A patch of exposed hydrophobic side chains bordered by lysines poses a double problem: a binder must cover the greasy surface without stranding the charges around it. Here the patch belonged to a bacterial polyhydroxyalkanoic acid system protein, and the binder was a nanobody. All structures and binding effects were computed rather than measured.

Target sequence: MPSVNVVVDHSLNRDDAKERIKKLFDKLKEDFQDKISDVNEIWNENHSDFSFKIMGLLMKGRLSVSSSDVRLDGQIPFTALPFKKLIENTIRKEAINLLSE

Starting nanobody: QVQLVESGGGSVQAGGSLRLSCAASGYTSNIVAFGWFRQAPGKEREGVAALKTSDGRTYYADSVKGRFTVSLDNAKNTVYLQMNSLKPEDTALYYCAAFVNRGGTLTLSSLKFYWGQGTQVTVSA

Numbering runs sequentially along each chain, not by an antibody scheme. Each round mutated the baseline, the best nanobody so far.

## Round 1: Ser109 and Leu111

CDR3 received aspartate in place of Ser109, which grazed the target's Phe32 and Lys35, and proline in place of Leu111, which packed against Phe83 and made a backbone hydrogen bond to Lys35. Given these mutations, the model expected greatly diminished binding. No reliable pose emerged. Proline lacks an amide hydrogen and may have disrupted that bond.

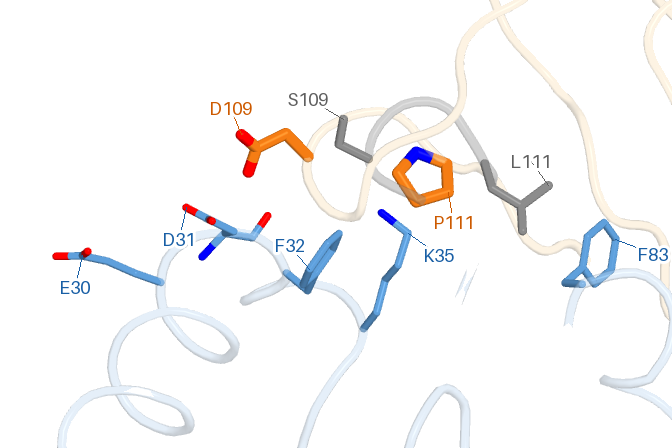
Pro111 and Asp109 overlaid on the earlier pose near the target's Phe32, Lys35 and Phe83, with old side chains gray, new ones orange and target residues blue. Dashes in these pictures mark polar contacts in a single prediction; the description keeps to bonds found in a majority of the models.

## Round 2: Val32 and Tyr59

Tyrosine went in place of Val32, a CDR1 residue touching the target's Phe83, and isoleucine in place of Tyr59, which lay against Leu81 and Pro82 from CDR2. The pair weakened predicted binding. The complex was too uncertain to interpret, though flat rings often suit proline surfaces.

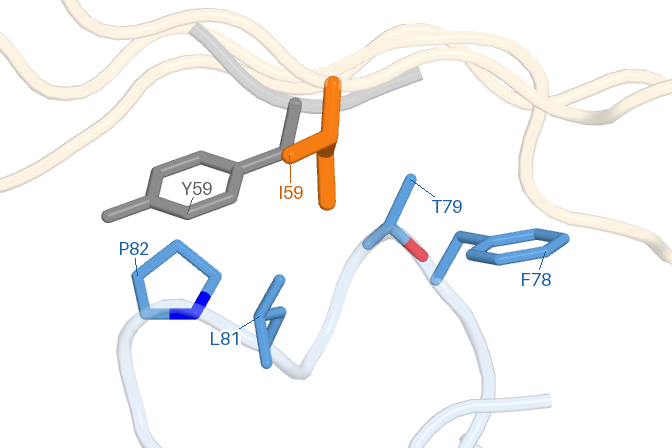
Isoleucine replacing Tyr59 beside the target's Leu81 and Pro82.

## Round 3: Val32, Thr107, Leu108 and Phe113

This variant had threonine in place of Val32, proline in place of Thr107, methionine in place of Leu108 and leucine in place of Phe113. On the target, Val32 had touched Phe83, Thr107 had brushed Leu86, Leu108 had nestled among Phe32, Leu86, Ile87 and Thr90, and Phe113 had met Met55. The binder was predicted to be looser than the baseline. No dependable pose was available to explain why.

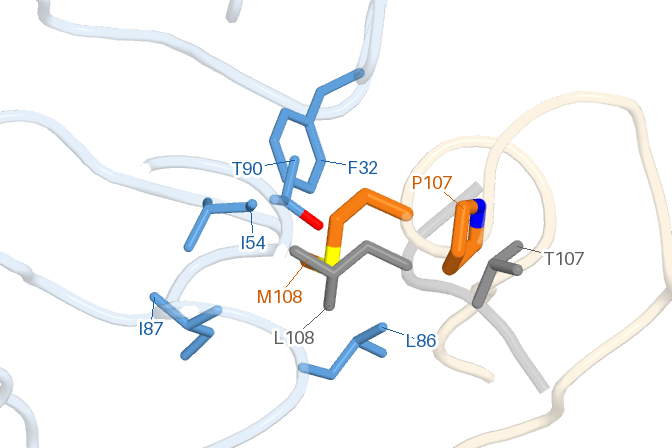
Met108 and Pro107 near the target's Phe32, Leu86, Ile87 and Thr90.

## Round 4: Val32 and Leu111

Threonine in place of Val32 came with tryptophan in place of Leu111; both old residues contacted the target's Phe83. With these in place, the binder underperformed the baseline in the prediction. Its placement was uncertain, and the indole may have been too bulky.

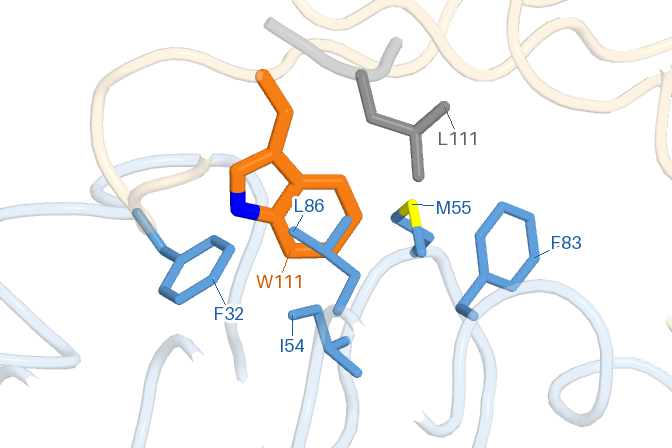
Tryptophan replacing Leu111 near the target's Met55, Phe83 and Leu86.

## Round 5: Ala50 and Phe113

Next came leucine in place of Ala50, a CDR2 residue against the target's Thr79, and valine in place of Phe113, against Met55. Predicted affinity rose sharply, and this became the baseline.

Leu50 reached the target's Pro82 and Phe83, while Val113 still met Met55. The binder's Val32 and Ala33 left Phe83, and its framework residues Phe37 and Glu44 gained contacts with Gly56 and Lys53, respectively. Redistributing bulk plausibly let the surfaces settle together better.

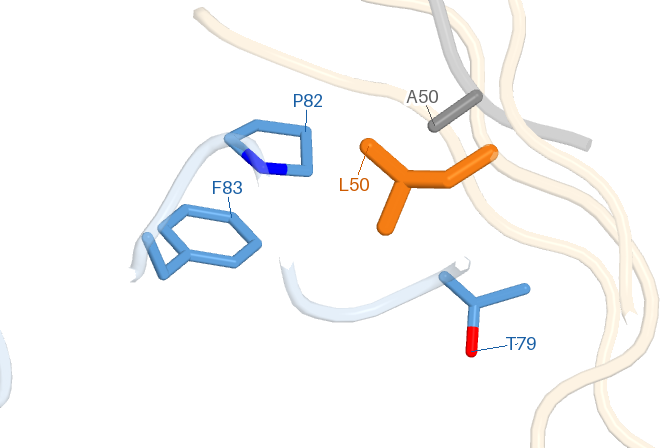
Leucine replacing Ala50 beside the target's Thr79, Pro82 and Phe83.

## Round 6: Phe99 and Leu111

CDR3 took isoleucine in place of Phe99 and methionine in place of Leu111, both of which now touched the target's Met55 and Phe83. The model expected diminished binding. Met111 kept its backbone bond and added the target's Leu86, but Ile99 lost Met55, suggesting that the ring spanned a gap isoleucine could not.

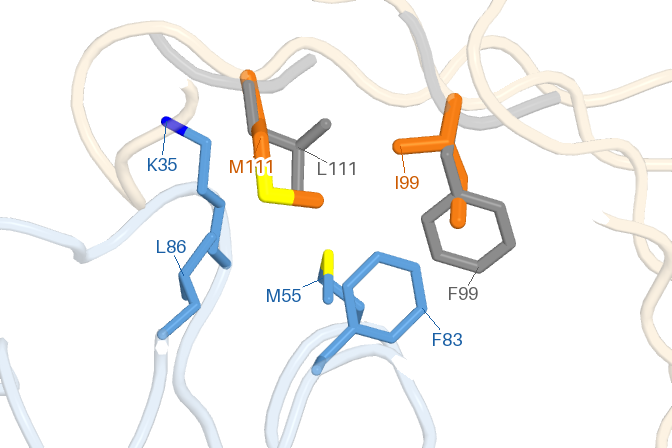
Met111 and Ile99 with the target's Lys35, Met55, Phe83 and Leu86.

## Round 7: Tyr59, Phe99, Thr107 and Leu108

The mutations were tryptophan in place of Tyr59, methionine in place of Phe99, tryptophan in place of Thr107 and serine in place of Leu108. The first three had bordered the target's Pro82, Phe83 and Leu86, respectively. Leu108 now sat among Phe32, Lys35, Ile54, Met55 and Thr90, its backbone bonded to Lys35. The set severely weakened predicted binding and left no credible pose. Serine may have left that hydrophobic hollow unfilled.

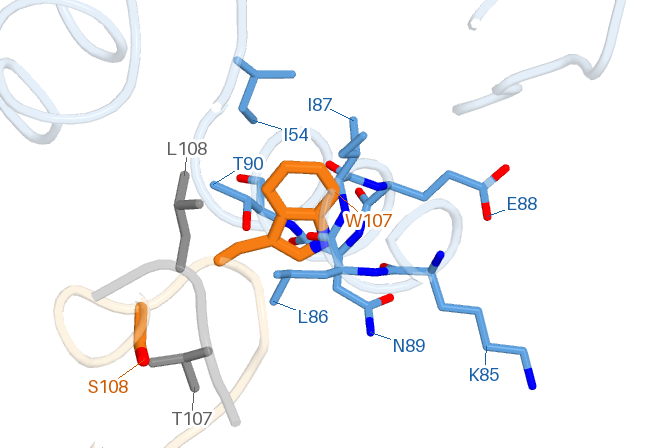
Ser108 and Trp107 overlaid on the earlier pose near the target's Ile54, Leu86 and Thr90.

## Round 8: Leu50, Thr53, Val100 and Ser109

Alanine returned in place of Leu50, which touched the target's Pro82 and Phe83. With it came arginine in place of the lightly engaged Ser109, plus arginine in place of Thr53 and threonine in place of Val100, neither a steady contact. The prediction was a looser binder. Arg109 packed against the target's Phe32, but Ala50 reached only Thr79, so lost coverage was a plausible cause.

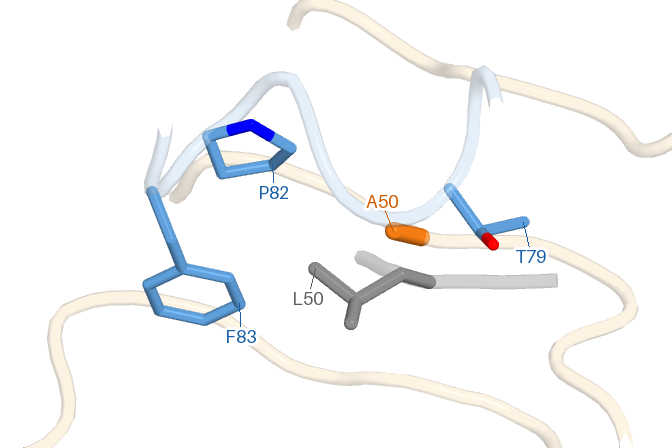
Alanine replacing Leu50 beside the target's Thr79, Pro82 and Phe83.

## Round 9: Phe99, Leu106, Thr107 and Leu108

CDR3 received tyrosine in place of Phe99, isoleucine in place of Leu106, valine in place of Thr107 and isoleucine in place of Leu108. Phe99 had spanned the target's Met55 and Phe83, the middle pair had skimmed Leu86, and Leu108 had filled the hollow by Phe32. This binder fell far short of the modelled baseline.

Tyr99 gained a hydrogen bond to the backbone of the target's Met55, but Ile108 lost Thr90 and the bond to Lys35. Branching close to the backbone may have fitted poorly there.

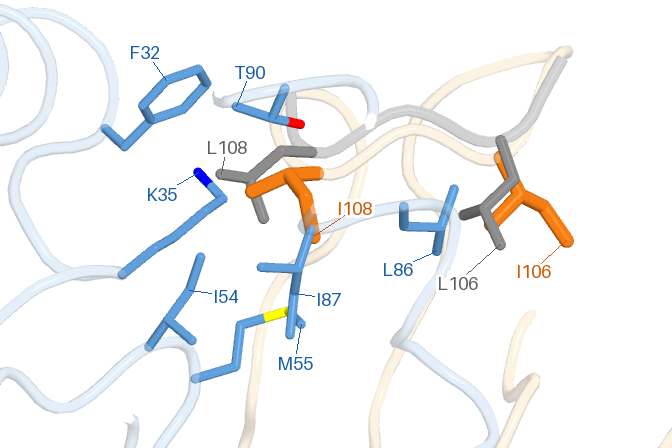
Ile108 and Ile106 near the target's Phe32, Lys35, Leu86 and Thr90.

## Round 10: Tyr59, Phe99, Arg102 and Thr107

Isoleucine in place of Tyr59 and valine in place of Phe99 removed rings from the target's Pro82 and Phe83. Tryptophan in place of Arg102 and methionine in place of Thr107 changed residues with little or no contact. Predicted affinity dropped steeply. No trustworthy pose resulted, perhaps because both rings were gone.

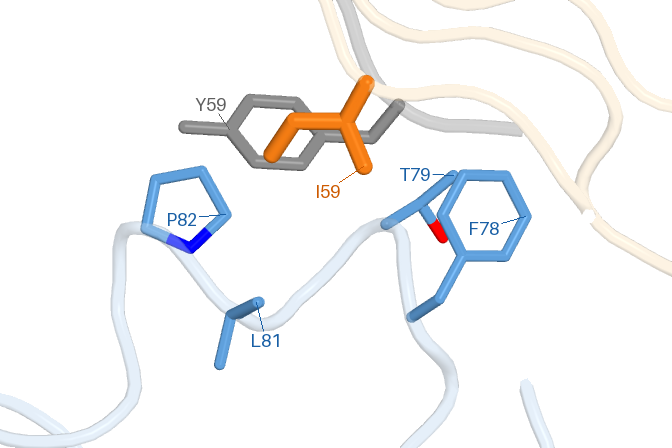
Isoleucine replacing Tyr59 near the target's Phe78, Leu81 and Pro82.

## Round 11: Leu50, Arg102, Ser109 and Leu111

This round put asparagine in place of Leu50, leucine in place of Arg102, arginine in place of Ser109 and isoleucine in place of Leu111. Leu50 had covered the target's Pro82 and Phe83, Arg102 nothing steadily, Ser109 the edges of Phe32 and Lys35, and Leu111 Met55 and Phe83. The model expected improved binding, and all four were carried forward.

Asn50 hydrogen-bonded to the backbone of the target's Thr79, while Leu102 made no steady contact. Arg109 lay against Phe32 and bonded to Lys35 through its backbone. Ile111 kept its contacts and added packing with Lys35 and Leu86. Broader packing and new hydrogen bonds probably contributed together.

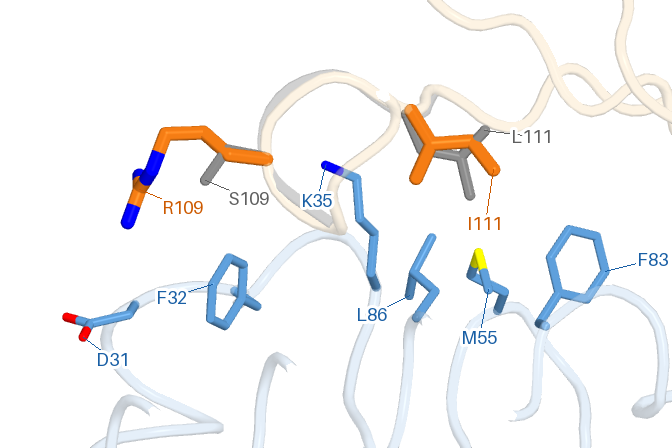
Ile111 and Arg109 with the target's Phe32, Lys35, Met55, Phe83 and Leu86.

## Round 12: Tyr59 and Ile111

Tryptophan went in place of Tyr59, on the target's Leu81 and Pro82, and aspartate in place of Ile111, amid Lys35, Met55, Phe83 and Leu86. The pair greatly weakened predicted binding. The pose was unresolved, but burying a carboxylate among greasy side chains would likely be costly.

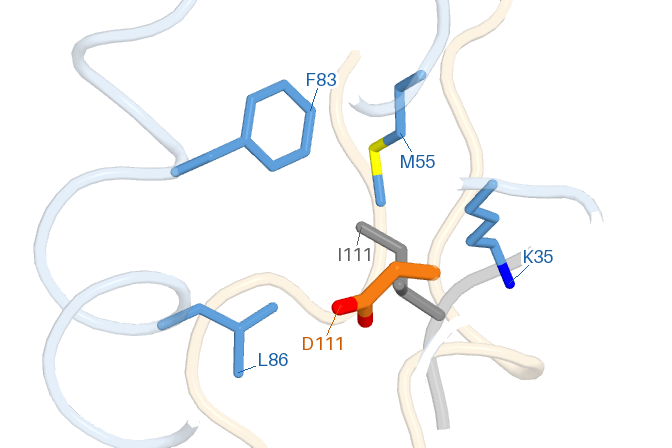
Aspartate replacing Ile111 among the target's Lys35, Met55, Phe83 and Leu86.

## Round 13: Tyr59 and Leu106

Methionine in place of Tyr59 accompanied aspartate in place of Leu106, altering contacts with the target's Pro82 and Leu86. The binder was computed to be much looser. Asp106 hydrogen-bonded to the target's Asn89 and formed a salt bridge with Lys93, but left Leu86, and Met59 lost Pro82. The polar gains apparently did not repay the lost packing.

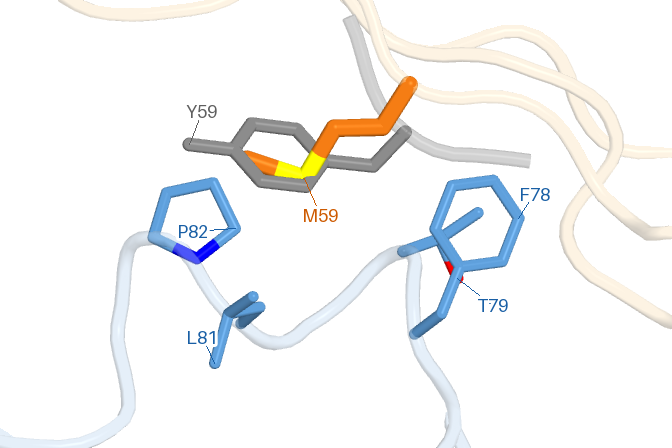
Methionine replacing Tyr59 beside the target's Phe78, Leu81 and Pro82.

## Round 14: Asn50, Phe99, Asn101 and Arg109

The variant carried alanine in place of Asn50, isoleucine in place of Phe99, leucine in place of Asn101 and histidine in place of Arg109. Asn50 and Arg109 had bonded to the target's Thr79 and Lys35, Phe99 had spanned Met55 and Phe83, and Asn101 had no steady partner. The modelled binder badly underperformed the baseline. Its pose shifted, both bonds vanished, Ile99 missed Met55, and the binder's Glu44 lost a salt bridge with the target's Lys53. These losses probably compounded.

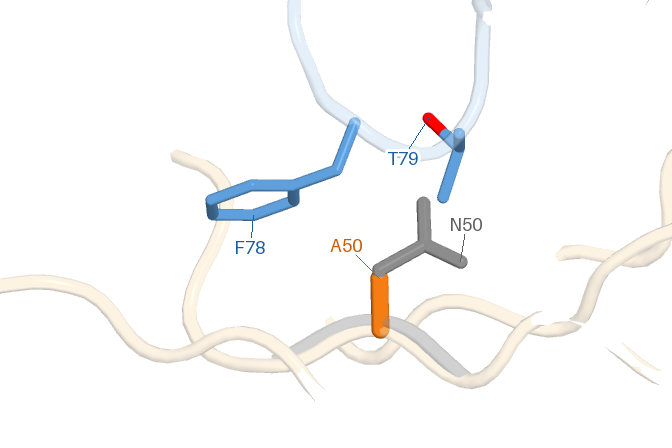
Alanine replacing Asn50 near the target's Phe78 and Thr79, with the old binder overlaid on the new pose.

## Round 15: Asn50 and Leu106

Lysine went in place of Asn50, bonded to the target's Thr79, and isoleucine in place of Leu106, resting on Leu86. Predicted affinity was greatly lowered. Lys50 kept the bond and reached Pro82 and Phe83, but Ile106 only grazed Leu86, and the binder's Ile111 lost packing with Lys35, Met55 and Phe83. Either mutation could have unseated CDR3.

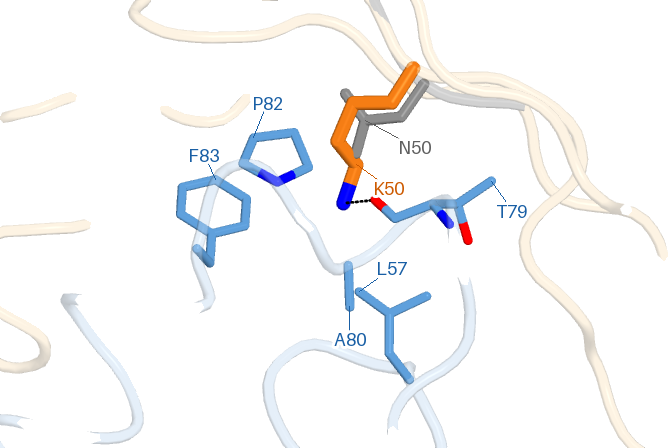
Lysine replacing Asn50 near the target's Thr79, Pro82 and Phe83.

## Round 16: Asn50 and Tyr59

CDR2 took glutamate in place of Asn50 and lysine in place of Tyr59, which had contacted the target's Thr79, Leu81 and Pro82 between them. The model expected far poorer binding. Glu50 lacked the hydrogen bond, Lys59 lost Pro82, and the framework's salt bridge to Lys53 disappeared. Charges probably suited this largely nonpolar stretch poorly.

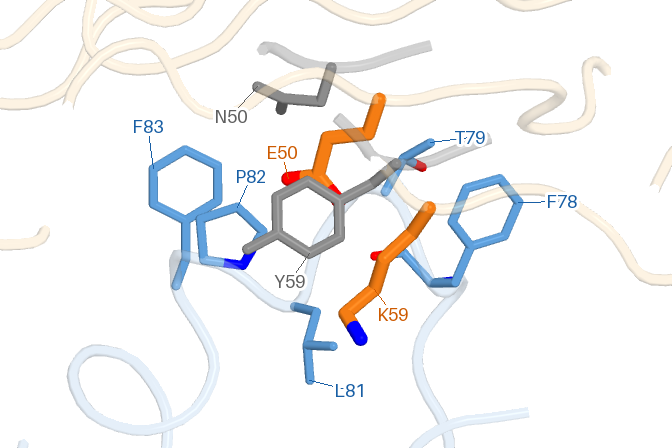
Glu50 and Lys59 beside the target's Phe78, Thr79, Leu81 and Pro82.

## Round 17: Asn50, Tyr59, Leu108 and Ile111

The mutations were glutamine in place of Asn50, phenylalanine in place of Tyr59, glutamate in place of Leu108 and methionine in place of Ile111. The first two had met the target's Thr79 and Pro82; the others had packed around Met55 and bonded to Lys35. Together they sharply weakened predicted binding.

The pose moved, and both of those bonds to Lys35 were lost. Glu108 paired with the target's Lys93 but left Ile54 and Met55 and approached the like-charged Asp31, making it a likely contributor.

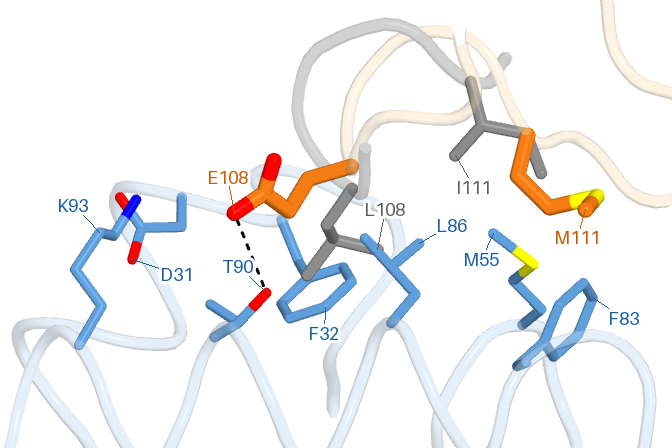
Glu108 and Met111 near the target's Asp31, Phe32, Met55 and Lys93.

## Round 18: Asn50 and Arg109

Glutamine went in place of Asn50, bonded to the target's Thr79, and glutamate in place of Arg109, which touched Phe32 and bonded to Lys35. The binder was predicted to be tighter, and both mutations were kept.

Both hydrogen bonds went, but Gln50 packed against the target's Thr79 and Pro82, and Glu109 retained Phe32 while forming a salt bridge with Lys93. This ion pair may have helped because it spared the hydrophobic core.

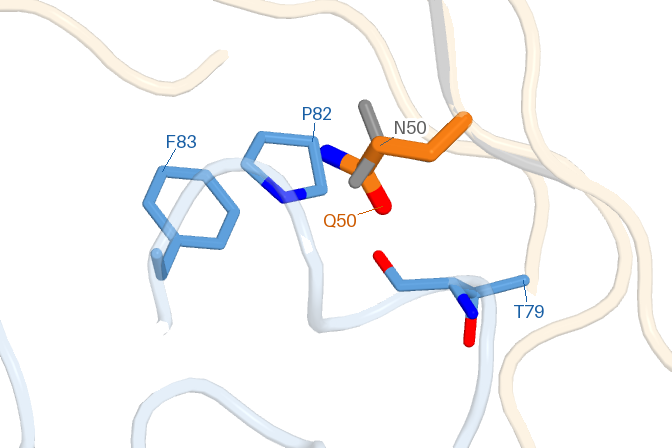
Glutamine replacing Asn50 beside the target's Thr79, Pro82 and Phe83.

## What the predictions favor

The round 18 design was best overall, with a confident modelled interface and far better predicted binding than the start. It carried Gln50, Leu102, Glu109, Ile111 and Val113.

Final nanobody: QVQLVESGGGSVQAGGSLRLSCAASGYTSNIVAFGWFRQAPGKEREGVAQLKTSDGRTYYADSVKGRFTVSLDNAKNTVYLQMNSLKPEDTALYYCAAFVNLGGTLTLESIKVYWGQGTQVTVSA

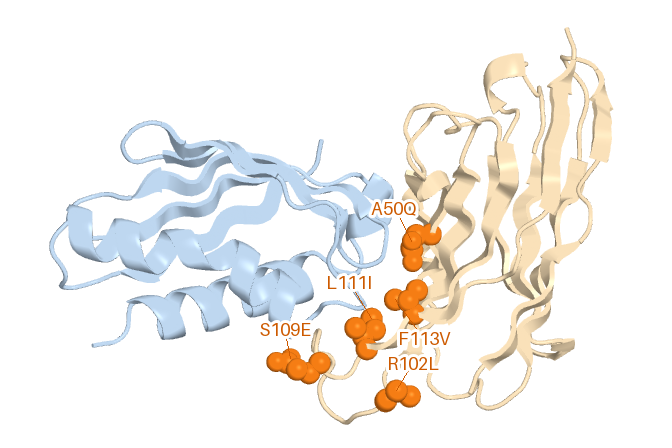
The final complex, with the target pale blue, the binder pale orange and mutated side chains as orange spheres.

Because mutations came in groups, individual preferences remain inferences. The predictions favored a hydrophobic CDR3: leucine at 108 in the hollow by the target's Phe32 and Ile54, isoleucine at 111 and phenylalanine at 99 over Met55 and Phe83, leucine at 106 on Leu86, and valine at 113 on Met55. The backbones of binder residues 108 and 111 held the target's Lys35.

In CDR2, they favored tyrosine at 59 against the target's Leu81 and Pro82, and an uncharged side chain larger than alanine at 50. Charge fitted at the margins, where the binder's Glu44 and Glu109 met the target's Lys53 and Lys93. The predictions argued against charges at binder positions 50, 59, 106, 108 and 111, proline or tryptophan at 111, and giving up core packing to gain a polar contact.